Engineer: What surface does the nanobody cover on this phage baseplate plug family protein?

Analyst: It lies across a patch of strands and the loops beside them. Every structure and effect on binding here is a prediction, presumably a sensible estimate, but never a measurement.

Engineer: The target sequence is MTSSVSRLPLTTENQEFDSSISGVTYKFRLLWRGEFWTLDMMDSSGDAIINGIPLVTGVDLLGQYAHLSLGFSLYVINSTGDDDPTDTTLGVTSNLYIVTE

The starting nanobody is DVQLVESGGGLVQPGGSLRLSCAASGDVSGIKLMGWYRQAPGKQRELVATITNGGTIKYADSVKGRFTISRDNAKNTVYLQMNSLRPEDTAVYYCNALYLDDDLDLSLYWGQGTLVTVSS

Computed backbone of the complex, before any changes:
């Protein structure tokens, strides 16, 4: 079983970008909520698939959404510990990874 | 390279218990996260539980209060204690590990799976 892993090149600012995963284009939006980050995932037309996913470290952020059959997983991994990403660490020590099978 | 070997699956009656083990070998120094997933026939693989190298634990809602993940660092082994088993827990259970290298490149490793069947 071979997995492909990509690191999303995030910054510490609110941001929105497209990403192509297994030939399907998604729109991602990262918003800082004052104490934590949220992730919105939308289709190529901008219609919501999942909104408001909290960025927490050490878990497949899509683990409860297996019924959507998205075909990939999302992980936040902190290179220095277990803390969740902050407005100073996202894209620096805390990185978001896309894993496809 | 990391190798993961699951064991402990089997046939059990509803209400019973099983303990799964996942032994990691090879270059284990960069493992940040280990977890258990399961796949029932005709369904997508789903999260069961994860444990970080720092000891932070997460569970799927469907197993909270019934399953317990734990780790023996000396043996590089992660366990899943499954209590109060139900027929819907029937699945192949897979262990995985996420390995982070010094360049912040992440690698994902899977075990071969161990079958758990809950049936009277």
């Amino acid at each position: 079983m071979t997995s492909s892993v990509s690191r999303l090149p995030l910054t510490t600012e609110n941001q929105e970008f497209d990403s192509s995963i297994s030939g399907v284009t998604y729109k991602f939006r990262l918003l800082w909520r004052g104490e934590f980050w949220t992730l919105d995932m939308m289709d190529s037309s901008g219609d919501a698939i999942i909104n408001g996913i909290p960025l927490v470290t050490g878990v497949d952020l899509l683990g409860q959404y297996a019924h959507l059959s998205l075909g990939f997983s999302l992980y936040v991994i902190n290179s220095t510990g277990d803390d969740d990403p902050t407005d100073t660490t996202l894209g620096v020590t805390s990185n978001l990874y896309i894993v496809t099978e | 390279d990391v190798q993961l070997v699951e064991s402990g699956g089997g046939l059990v009656q509803p209400g019973g218990s099983l303990r799964l083990s996942c032994a990691a070998s090879g270059d284990v120094s960069g493992i940040k996260l280990m977890g258990w997933y399961r796949q029932a026939p005709g369904k997508q693989r789903e999260l069961v539980a994860t444990i970080t190298n720092g000891g932070t634990i997460k569970y799927a809602d469907s197993v909270k209060g019934r399953f317990t993940i734990s780790r023996d660092n000396a043996k590089n082994t992660v366990y899943l204690q499954m209590n109060s088993l139900r027929p819907e827990d029937t699945a192949v259970y897979y262990c995985n590990a996420l390995y982070l290298d010094d360049d912040l490149d992440l690698s994902l490793y899977w075990g071969q799976g161990t079958l758990v069947t809950v049936s009277s």

With each chain numbered sequentially, what does K32H/D103E/L108Y do, in CDR1 and CDR3?

Analyst: Predicted binding is much weaker. Originally, binder Lys32 rests on target Ile77 and hydrogen-bonds to the Asn78 backbone, binder Asp103 grazes target Arg7, and binder Leu108 meets target Ser3. The variant has no reliable pose, so no swap can be singled out.

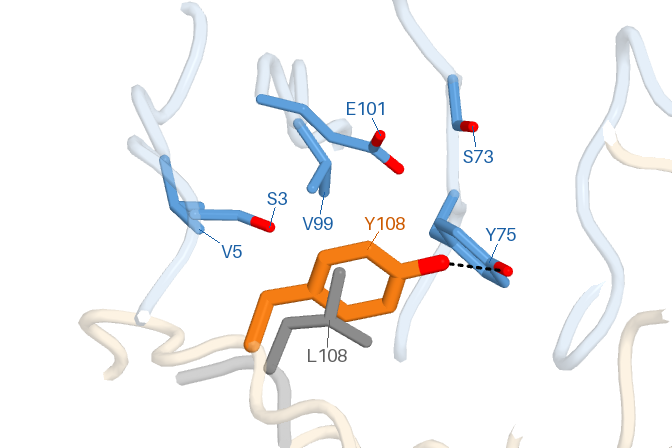
L108Y near target Ser3, Val5, Tyr75 and Val99, with the old side chain gray, the new one orange and target residues blue. The close-ups each come from a single predicted structure, whose polar contacts are dashed; the text goes by what most predictions agree on, which may be fewer bonds.

Engineer: And K32Q alone?

Analyst: It is predicted to be deleterious. Gln32 still touches target Ile77 but loses the bond to Asn78. Elsewhere, the binder loses hydrogen bonds to target Ser69 and Gly58, and its Leu33 leaves target Tyr75. Lysine may help seat the wider interface.

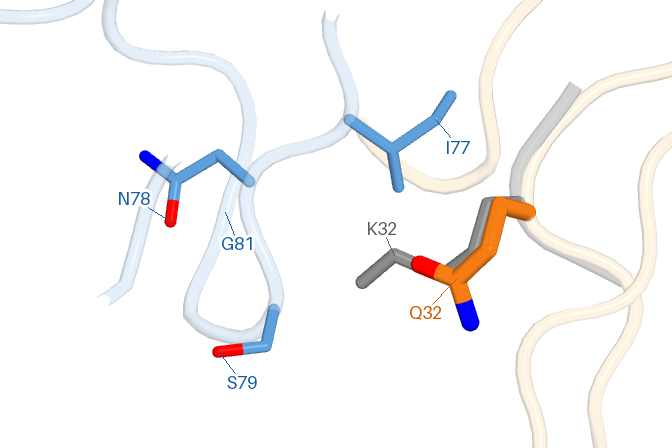
K32Q beside target Ile77, Asn78, Ser79 and Gly81.

Engineer: What about K32Y/T52K/T56H, spanning CDR1 and CDR2?

Analyst: Computed binding drops sharply. Tyr32 keeps lysine's contacts and adds a bond to the target's Gly81 backbone. However, both threonines hydrogen-bond to target Asp82, whereas their replacements only lean on it, with Lys52 bonding to the target's Thr57 backbone instead. Losing those hydroxyls may contribute.

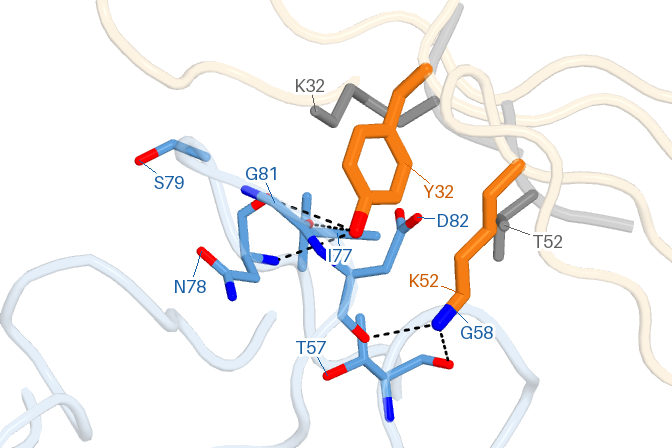
K32Y/T52K near target Thr57, Ile77, Asn78, Gly81 and Asp82.

Engineer: How does T50A/G54D/T56S fare, all in CDR2?

Analyst: Predicted binding is weaker. Ala50 cannot make threonine's bond to the target's Gly58 backbone, and Ser56 loses the bond to target Asp82. Replacing Gly54 with aspartate also puts a negative charge against Asp82, which is probably repulsive.

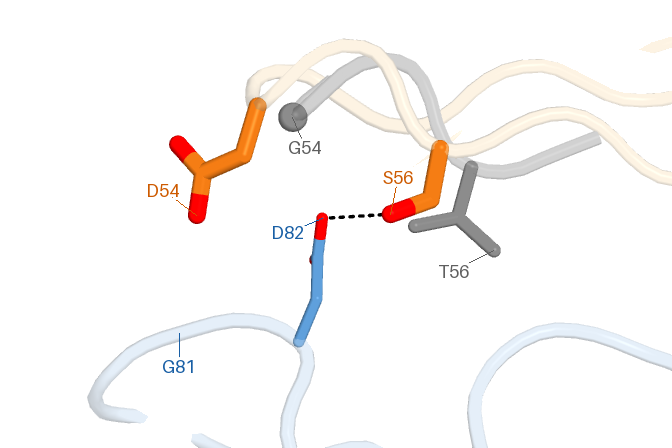
G54D/T56S beside target Gly81 and Asp82.

Engineer: What happens with L33Y/G55R/L106I, one in each CDR?

Analyst: Computed binding goes down. Tyr33 keeps target Gly58 but trades Tyr75 for Thr57 and Ile77. Arg55, like glycine, hardly reaches target Asp82. Ile106 retains leucine's contacts with target Val5 and Tyr97 but loses Ile77, as does binder Lys32. Looser packing there is one possible cause.

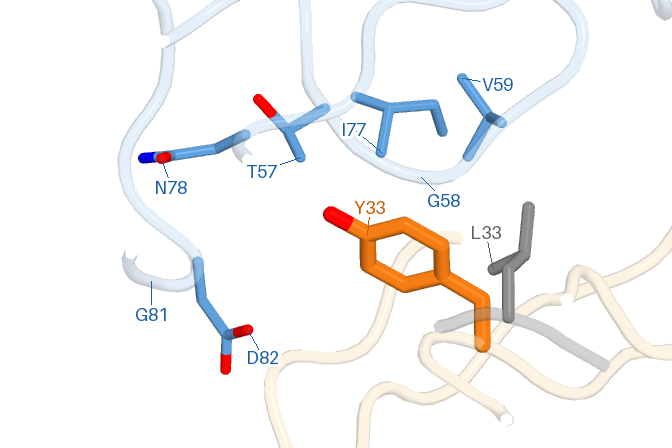
L33Y near target Thr57, Gly58 and Ile77.

Engineer: And G55S/L100V/L104T, in CDR2 and CDR3?

Analyst: These are predicted to be strongly deleterious. In the starting design, Gly55 skims target Asp82, Leu100 lies against target Ile77 and Ser79, and the Leu104 backbone bonds to target Arg7 and Tyr97. No dependable pose emerges for the variant, so contacts cannot explain the loss.

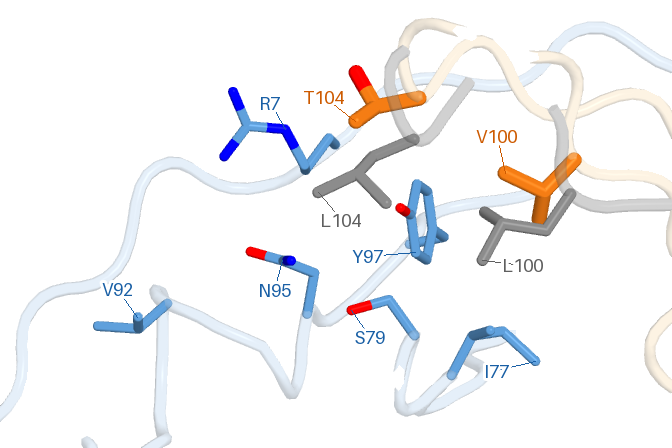
L104T/L100V near target Arg7, Ile77, Ser79 and Tyr97.

Engineer: What does L108I do in CDR3?

Analyst: Predicted binding is stronger, making this the current lead. Leucine touches target Ser3, while isoleucine reaches Val5 and Val99. Branching closer to the backbone seems to fit it against these hydrophobic strand residues.

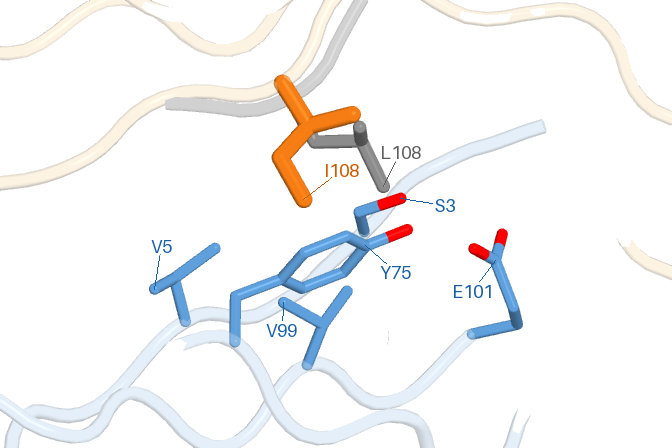
L108I beside target Ser3, Val5 and Val99.

Engineer: On that background, what about G54N/G55N/L98F, in CDR2 and CDR3?

Analyst: Computed binding goes up, and all three carry forward. Asn54 bonds to target Asp82 through its side chain, where glycine uses its backbone, and an uncharged amide plausibly suits that carboxylate. Asn55 makes no lasting contact, and Phe98 covers target Tyr75 and Ile77 as leucine does. Binder Arg45 gains a salt bridge to target Glu101, though binder Leu33 and Tyr37 leave Tyr75. The credit cannot be divided.

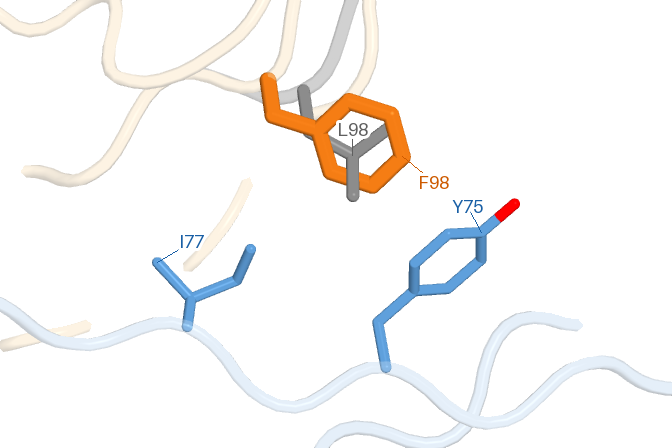
L98F against target Tyr75 and Ile77.

Engineer: How about T52S/L106M, in the same loops?

Analyst: The pair is predicted to be beneficial and joins the current lead. Ser52 keeps the bond to target Asp82 without threonine's packing. Met106 touches target Val5, Ile77 and Tyr97 just as leucine does, and binder Ile108 adds target Ser3. Flexible methionine may fit more easily, but these similar contacts leave the gain largely unexplained.

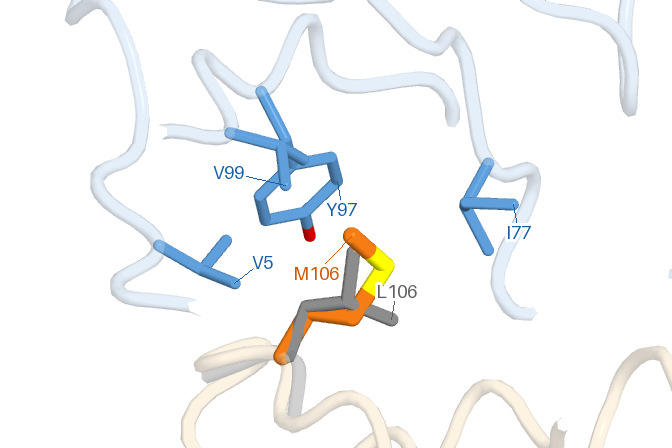
L106M among target Val5, Ile77, Tyr97 and Val99.

Engineer: What comes of N53E/D103E, also in CDR2 and CDR3?

Analyst: Predicted binding is about the same, so the current lead stays. Glu53 gives up only a marginal contact with target Asp82. Position 103 bonds to target Arg7 through its backbone, which glutamate supplies as well as aspartate.

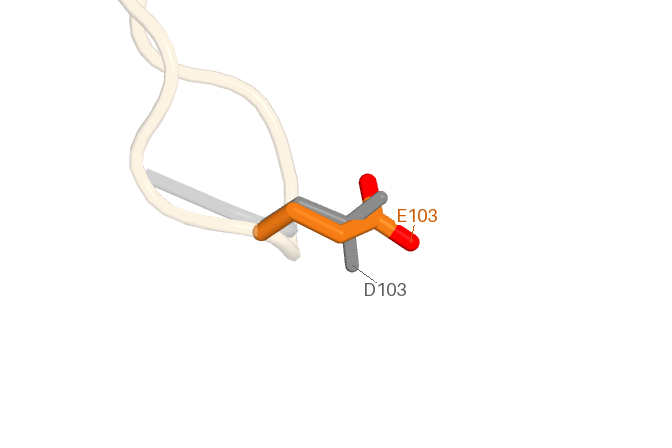
D103E, with no target residue near enough to draw.

Engineer: And T56R/M106W?

Analyst: Computed binding falls steeply. The swaps replace Thr56, which bonds to target Asp82, and Met106, which sits among target Val5, Ile77 and Tyr97. Tryptophan may be too bulky there, but without a trustworthy pose that is a guess.

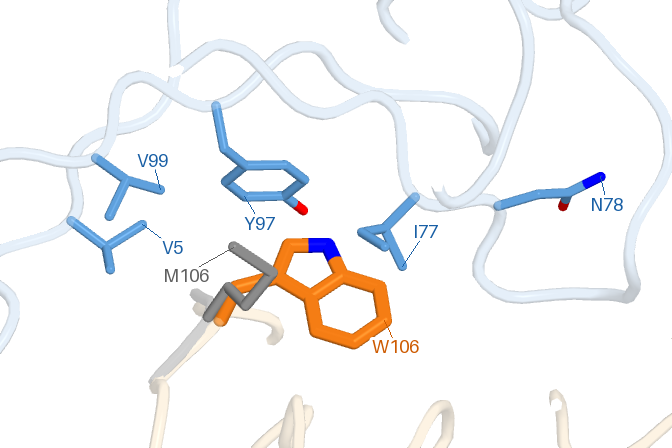
M106W laid onto the current lead's pose, near target Val5, Ile77 and Tyr97.

Engineer: What about T56L/L104D?

Analyst: Together they are predicted to be neutral and are not kept. Leu56 gives up the bond to target Asp82 but nestles against it and Thr57, so that bond appears dispensable here. Asp104 preserves the backbone bonds to target Arg7 and Tyr97.

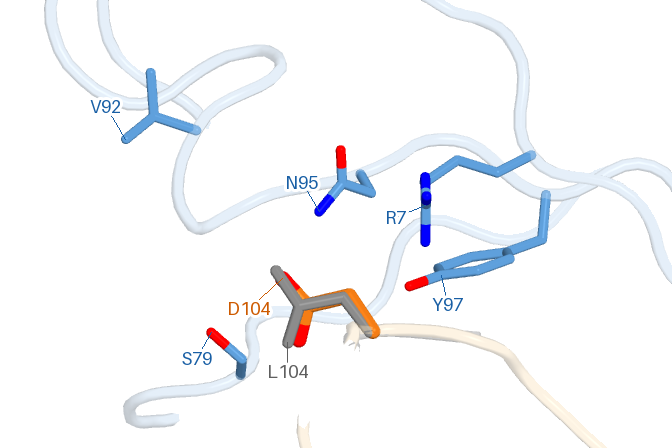
L104D near target Arg7, Val92 and Tyr97.

Engineer: How does S52N/L100F/M106H do?

Analyst: Predicted binding is far weaker. In the current lead, Ser52 bonds to target Asp82, Leu100 touches target Ser79, and Met106 covers the hydrophobic patch around target Val5. Polar, rigid histidine might suit that patch poorly, but the variant's pose is too uncertain to tell.

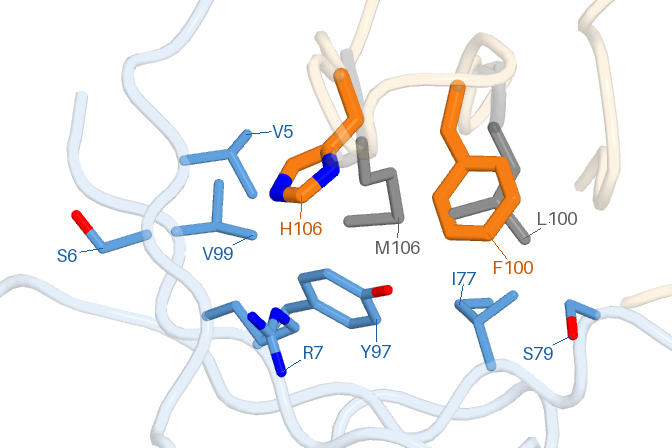
M106H/L100F near target Val5, Ile77, Ser79 and Tyr97.

Engineer: And S52R/D105T, in CDR2 and CDR3?

Analyst: Computed binding declines. Arg52 bonds to the backbones of target Thr57 and Asp82, instead of pairing with the carboxylate, and binder Thr56 loses its Asp82 bond. Thr105 forfeits aspartate's salt bridge to target Arg7. Either swap could be responsible.

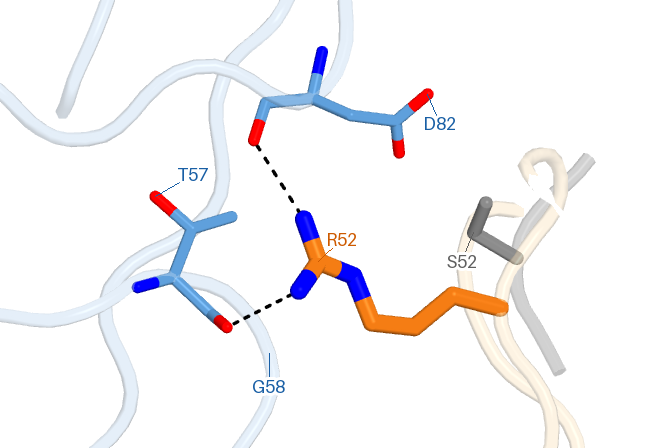
S52R beside target Thr57, Gly58 and Asp82.

Engineer: What does L104N do by itself?

Analyst: It leaves predicted binding essentially unchanged, and the current lead stands. Asn104 keeps the backbone bonds to target Arg7 and Tyr97 and adds a bond to the target's Val92 backbone. That addition may merely repay the cost of shedding water.

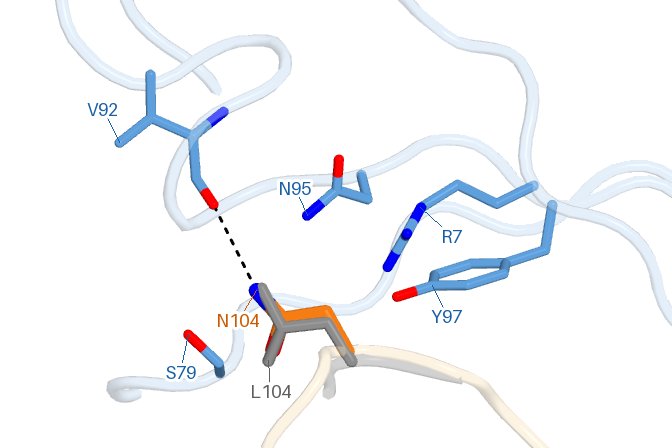
L104N near target Arg7, Val92 and Tyr97.

Engineer: What about N53Y/N54A in CDR2?

Analyst: The pair is predicted to be neutral and does not carry forward. Where Asn53 only brushes target Asp82, Tyr53 bonds to the backbone of target Ser79, Thr80 and Gly81. Ala54 loses asparagine's bond to Asp82, so gain and loss may cancel.

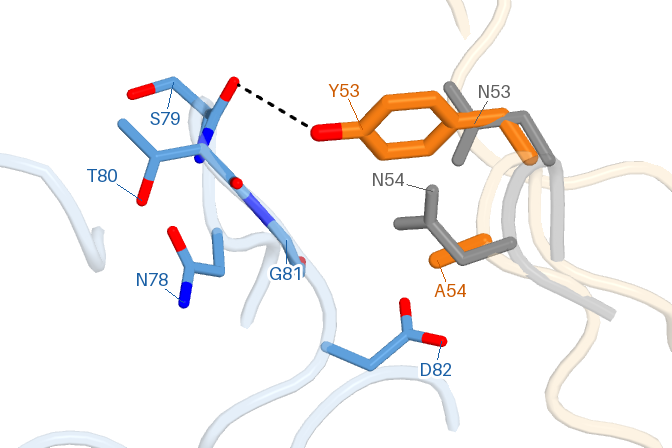
N53Y/N54A along target Ser79, Thr80, Gly81 and Asp82.

Engineer: And N53F/L104P?

Analyst: Predicted binding is weaker. Phe53 rests on target Gly81 but lacks tyrosine's hydroxyl for bonding. Pro104 keeps the backbone bond to target Tyr97 but only presses against Arg7, losing the bond there. Proline has no backbone NH to donate, which may contribute.

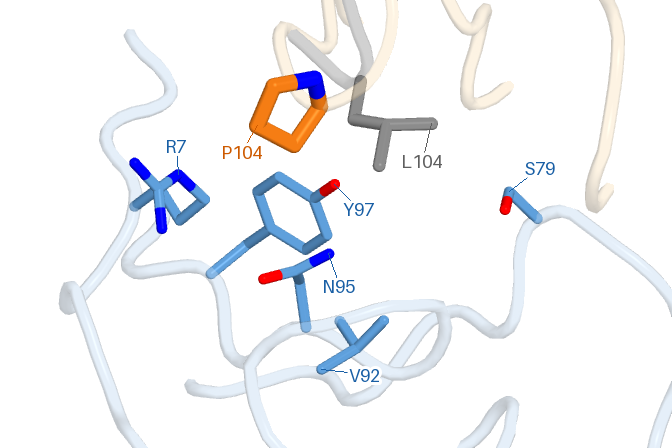
L104P beside target Arg7 and Tyr97.

Engineer: What happens with L104W/M106F?

Analyst: They are predicted to be severely deleterious. Leu104 bonds through its backbone to target Arg7 and Tyr97, and Met106 lies against target Val5, Ile77 and Tyr97. Large rings might crowd this stretch, though no credible pose is available to show it.

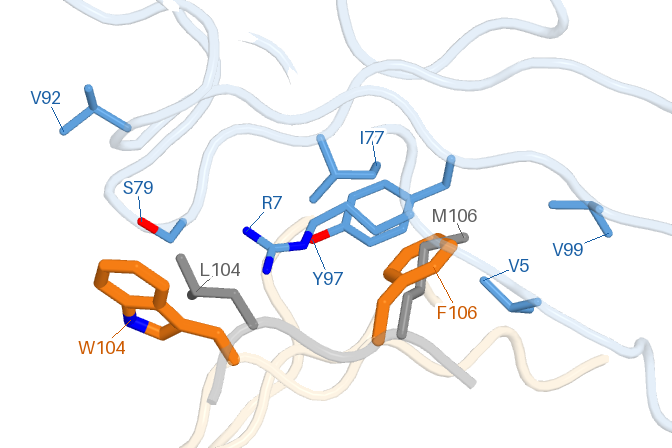
M106F/L104W near target Val5, Arg7, Ile77 and Tyr97.

Engineer: Which design comes out best overall?

Analyst: The one carrying T52S/G54N/G55N/L98F/L106M/L108I. Its predicted binding is far stronger than the starting design's, and its interface is modelled with confidence.

Its sequence is DVQLVESGGGLVQPGGSLRLSCAASGDVSGIKLMGWYRQAPGKQRELVATISNNNTIKYADSVKGRFTISRDNAKNTVYLQMNSLRPEDTAVYYCNAFYLDDDLDMSIYWGQGTLVTVSS

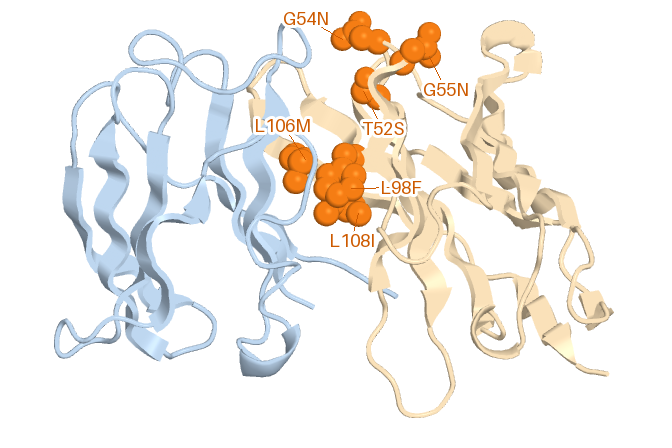
The final complex, with the target pale blue, the binder pale orange and side chains that differ from the start as orange spheres.

Engineer: So what does this target want from a binder?

Analyst: The predictions favor hydrophobic CDR3 side chains on the target's strands: Phe98 on Tyr75, Met106 on Val5, Ile77 and Tyr97, and Ile108 on Val5 and Val99. Isoleucine at 108 is the only improvement isolated by a single swap. Binder position 104 works through its backbone, accepting leucine, asparagine or aspartate.

Around target Asp82, they favor small, uncharged hydrogen-bond donors, namely binder Ser52, Asn54 and Thr56, with some room for exchange at 54 and 56. They also favor keeping binder Lys32 on target Ile77 and Leu100 on Ser79, while binder Asp105 and Arg45 supply salt bridges to target Arg7 and Glu101.

They disfavor glutamine at binder position 32. With less certainty, since these swaps come in groups, they argue against rings at 106, long basic side chains at 52, a negative charge at 54, and proline at 104.